# Reading a nanobody's interface with CXXS1, mutant by mutant

The target is the thioredoxin-like protein CXXS1 from Magnoliopsida.

Target sequence: MARVVKIDSAESWNFYVSQAKNQNCPIVAHFTALWCIPSVFMNSFFEELAFNYKDALFLIVDVDEVKEVASQLEVKAMPTFLFLKDGNAMDKLVGANPDEIKKRVDGFVQSSRVVHIA

Starting nanobody, numbered sequentially like the target: QVQLVESGGGLVQAGGSLRLSCTASGRTISTYDMAWFRQAPGKERDRVSAILGAYGRTWYHDSVKGRFTISRDNAKNTVYLQMNSLKPEDTAVYYCAAQDDRGYSSRDDKLYWGQGTQVTVSS

Nothing here was measured: every structure and outcome is a computer prediction.

## 1. A98D+G103P+Y104F

Would these CDR3 substitutions strengthen the nanobody's grip? A98 grazes the target's I37, G103 forms a backbone hydrogen bond with target A96, and Y104 rests against target V94.

Result: No, the predicted grip weakens, and the parent sequence stays. The mutant has no reliable docked position, so its contacts cannot tell us which substitution is responsible.

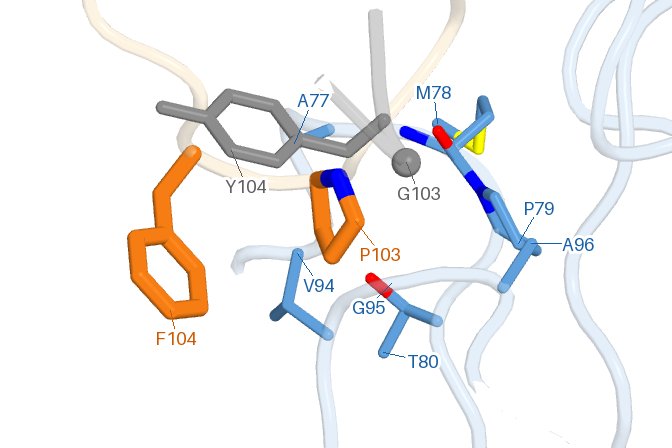
G103P and Y104F overlaid on the parent's pose near target V94 and A96, with old side chains gray, new ones orange and target residues blue. In every panel, a dashed line is a polar contact in that particular model; the discussion ignores those that don't recur across predictions.

## 2. Y104R+S105H

How does this pair alter recognition? Y104 touches the target's V94, while S105 lies against target W35 and C36 and hydrogen-bonds, backbone to backbone, with M78.

Result: Predicted recognition improves greatly, and this becomes the parent sequence. R104 still meets V94. H105 keeps C36 and the M78 bond but trades W35 for P38. Elsewhere, binder R47 gains a hydrogen bond to the target's V40 backbone, and binder W59 reaches target F41. Histidine's ring may fill the space beside P38 better than serine, though neither substitution is tested alone.

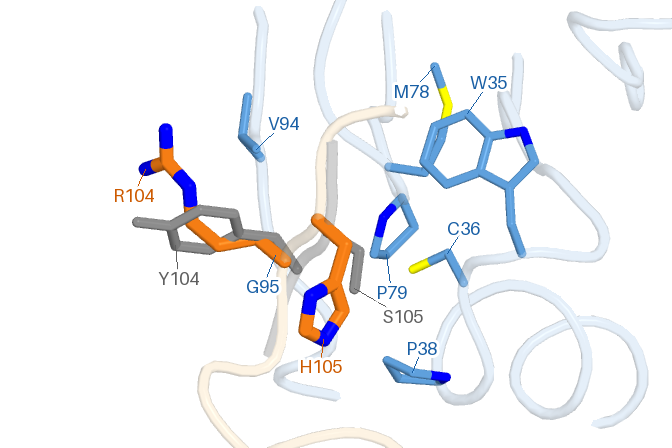
Y104R and S105H with target C36, P38, M78 and V94.

## 3. G103P+R104D+S106P

Which way does binding move with this trio? G103 bonds to the target's A96 backbone, R104 contacts V94, and S106 only brushes the target's W35, K76 and A77.

Result: Sharply downward, in the prediction, so the parent stands. The same contacts persist and do not explain the drop. Two prolines could strain CDR3, or aspartate could be a poor neighbour for nonpolar V94.

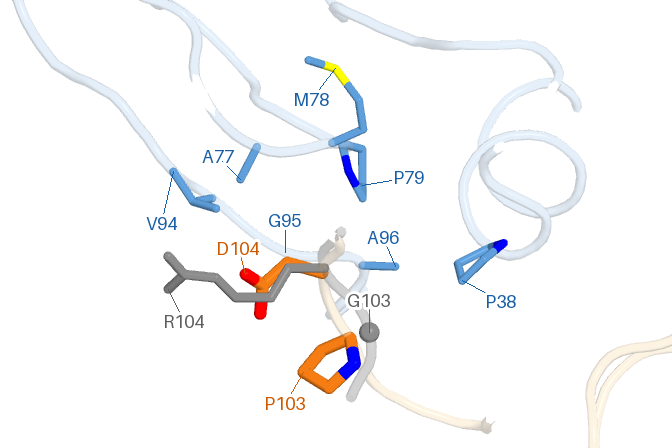
G103P and R104D near target A77, V94 and A96.

## 4. R104Y+S106T+L111I

If we swap these in, does the binder hold on differently? R104 sits on the target's V94, S106 skims its W35, K76 and A77, and L111 leans on its W35 and I37.

Result: Yes, it is predicted to hold on better, and all three carry forward. The restored Y104 and the new I111 keep the same partners, while T106 settles against A77. Threonine's extra methyl plausibly suits that small nonpolar residue, but the credit belongs to the group. Arginine at 104 is evidently dispensable.

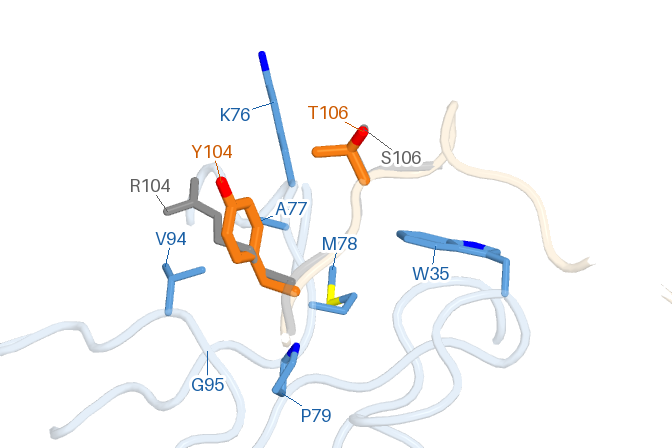
R104Y and S106T with target K76, A77 and V94.

## 5. R57L+H105I

Does this pair compromise binding? R57, in CDR2, lies against the target's P98. H105 touches target C36 and P38 and bonds to the M78 backbone.

Result: Yes, predicted binding suffers, and neither substitution is kept. L57 retains P98, and I105 keeps histidine's contacts and adds W35. However, binder G103 loses its hydrogen bond to target A96. The extra nonpolar contact may come at the price of shifting CDR3, although R57L could also contribute.

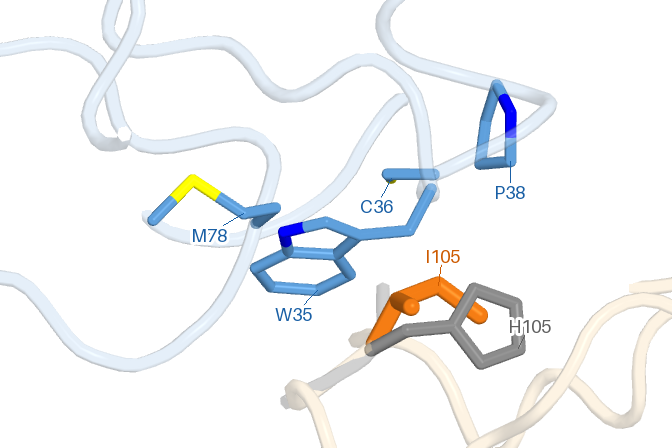
H105I among target W35, C36, P38 and M78.

## 6. A50L

How does this CDR2 substitution alter the interaction? The small A50 side chain sits against F41, on a target helix.

Result: The modelled interaction is greatly diminished, and A50 stays. L50 contacts target I37 instead. Binder L52 and R57 pick up F41, but binder A35 and F37 lose it, and R47 loses its bond to target V40. Leucine probably crowds the space that F41 occupies.

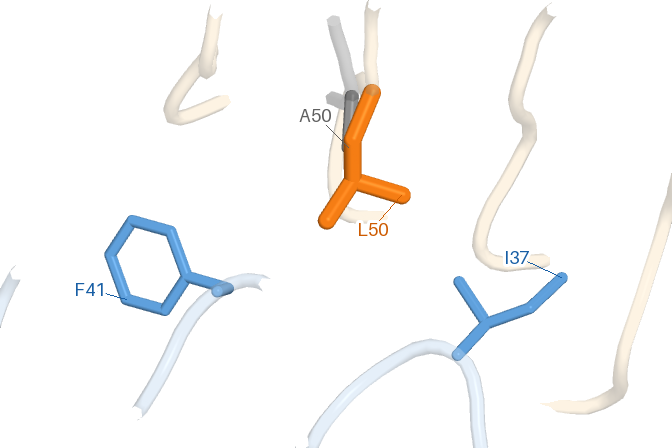
A50L beside target I37 and F41.

## 7. L52Y

Would a tyrosine here strengthen the grip? L52, in CDR2, makes only glancing contact with the target's I37 and F41.

Result: No, the computed grip weakens, so leucine remains. Y52 does settle against F41, a seemingly good aromatic pairing, and the contacts leave the decline unexplained.

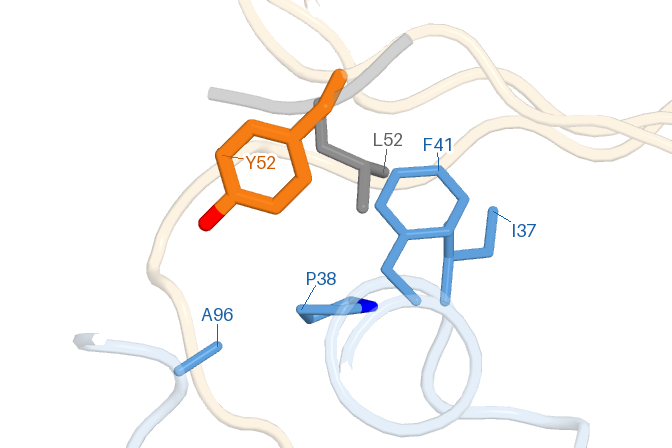
L52Y near target I37, P38 and F41.

## 8. Q99Y

How does this CDR3 substitution alter recognition? Q99 hydrogen-bonds to the target backbone at W35 and I37 and also rests against I37.

Result: Predicted recognition worsens severely, and the parent is retained. The mutant finds no dependable binding position. Glutamine's slim amide can both donate and accept hydrogen bonds, and a bulky ring likely cannot reproduce that fit.

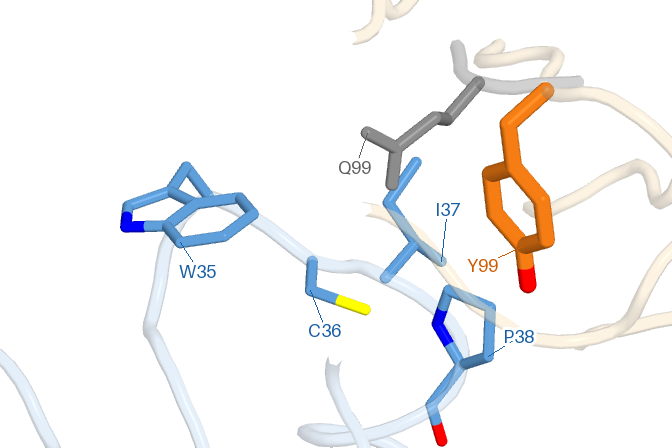
Q99Y with target W35, C36, I37 and P38.

## 9. H105Y

In which direction does this substitution move binding? H105 nestles against the target's C36 and P38, with a backbone bond to M78.

Result: Downward, by prediction, so histidine stays. Y105 preserves those contacts, but the bond from binder G103 to target A96 disappears, as it does in the mutant containing I105. Histidine's compact ring may let the loop make both backbone bonds at once.

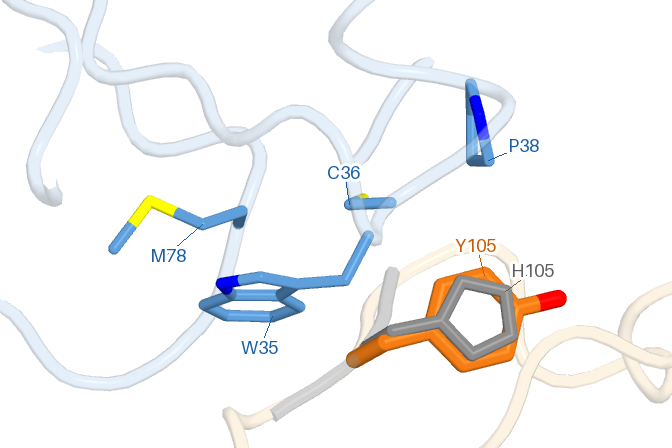
H105Y beside target C36, P38 and M78.

## 10. R107H

Does the binder hold on differently with histidine here? R107, in CDR3, lies along the target's W35 and forms a salt bridge with its D64.

Result: Yes, its predicted hold loosens, and the parent stands. H107 keeps W35, which binder H105 now touches too, but the salt bridge is gone. Shorter and mostly uncharged, histidine is probably a poor partner for D64.

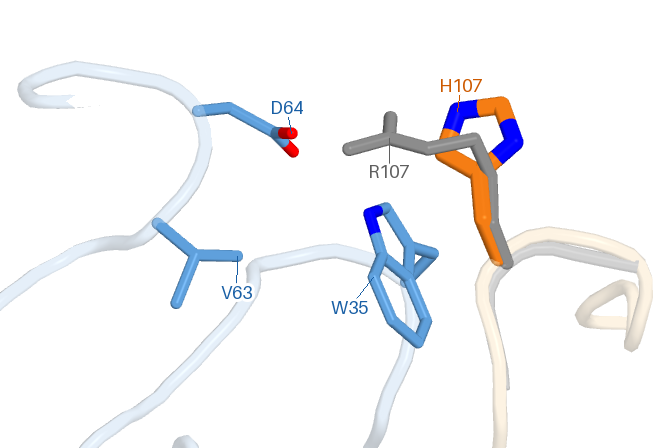
R107H with target W35 and D64.

## 11. D33N+A97G+R107N

Does this combination compromise binding? D33, in CDR1, grazes the target's I37 and P38, and A97, in CDR3, just reaches I37. R107 engages target W35 and D64.

Result: Yes, modelled binding is badly compromised, and all three are dropped. N33 makes firmer contact with I37, G97 still only brushes it, and N107 keeps W35 without the salt bridge. The missing charge pair likely matters, while glycine may add unhelpful flexibility at the base of CDR3.

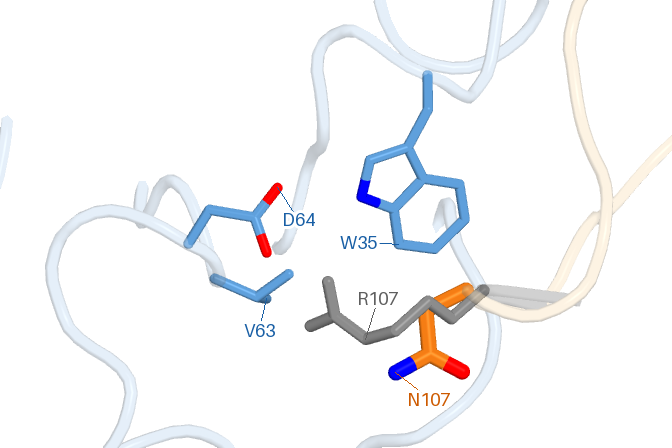
R107N near target W35 and D64.

## 12. R107I

How does isoleucine here alter the interaction? In the parent, R107 pairs with the target's D64 while covering W35.

Result: The predicted interaction is diminished, so arginine remains. I107 touches W35 but offers D64 nothing. All three replacements at 107 keep the tryptophan contact and lose the bridge, suggesting that arginine's charge and reach are what count.

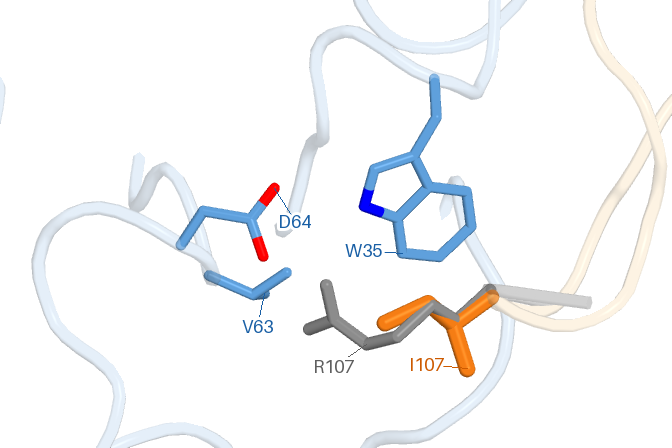
R107I with target W35 and D64.

## 13. T106V+D109N

Would these CDR3 substitutions strengthen the grip? T106 rests on the target's A77, and D109 has no consistent target contact.

Result: No, the predicted grip weakens markedly, and neither is adopted. V106 keeps A77 and N109 skims target W35, so the contacts offer little explanation. Threonine's hydroxyl or aspartate's charge may help support the loop's shape.

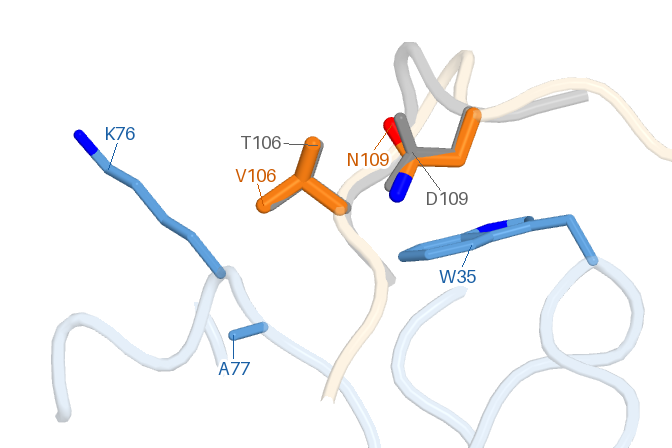
T106V and D109N near target W35, K76 and A77.

## 14. G53T

How does this substitution alter recognition? G53, in CDR2, makes no lasting contact with the target.

Result: Predicted recognition improves, and the mutant becomes the parent sequence. T53 makes no steady contact either, but other binder residues gain some: L52 with target P38, Y55 with target A96, and framework F37 with target I37. Replacing flexible glycine may steady CDR2 in a useful shape.

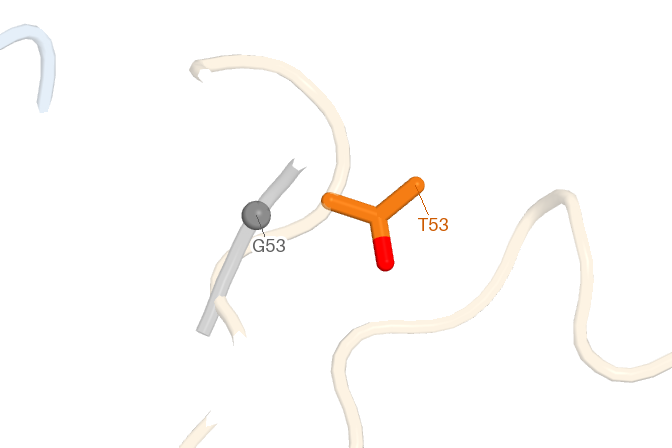
G53T, with no target residue close enough to be drawn.

## 15. A50L

With T53 in place, which way does A50L move binding? A50 still sits against the target's F41.

Result: Downward in the model, though less steeply than before, and the parent stays. This time L50 keeps the F41 contact. A decline in both backgrounds suggests that leucine is too bulky here.

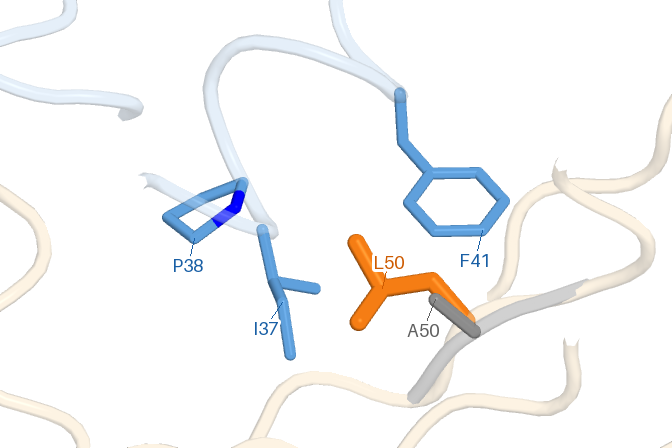
A50L with target I37, P38 and F41.

## What CXXS1 wants from a binder

The best design carries G53T+S105H+S106T+L111I. It is predicted to bind far better than the start, with a confidently modelled interface.

Final sequence: QVQLVESGGGLVQAGGSLRLSCTASGRTISTYDMAWFRQAPGKERDRVSAILTAYGRTWYHDSVKGRFTISRDNAKNTVYLQMNSLKPEDTAVYYCAAQDDRGYHTRDDKIYWGQGTQVTVSS

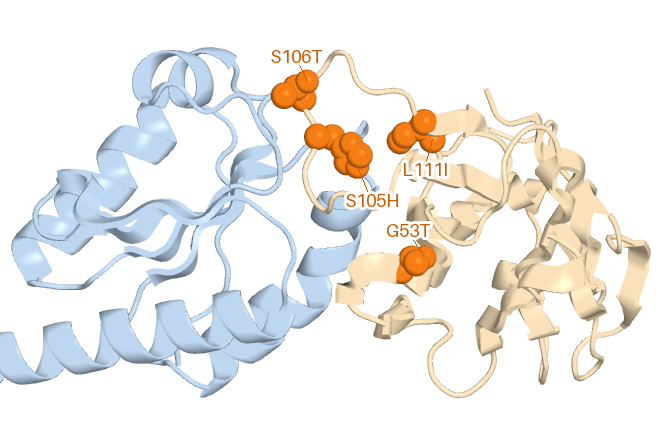
The final complex, with the target pale blue, the binder pale orange and side chains that differ from the start as orange spheres.

The predictions favor a CDR3 anchored by polar contacts: glutamine at 99 for the target's W35 and I37 backbone, arginine at 107 for its D64, and backbone bonds from G103 and H105 to its A96 and M78. Histidine at 105 fits against target C36 and P38. Binder Y104, T106 and I111 add contact with target V94, A77 and the W35 and I37 pair, respectively.

The target's F41 appears to want a roomy, largely nonpolar cradle, with small A35 and A50 alongside the binder's F37, R47 and W59. Threonine at 53 seems to help CDR2 indirectly. In the final model, binder Y55 covers target A96 to P98, and binder R57 forms a salt bridge with target D99.

The predictions disfavor extra bulk at 50, 52 and 99, tyrosine at 105, and losing the charge at 107. Mutants with CDR3 prolines also fare poorly, though those substitutions never appear alone. On this surface, added nonpolar contact does not seem to repay a lost hydrogen bond or salt bridge.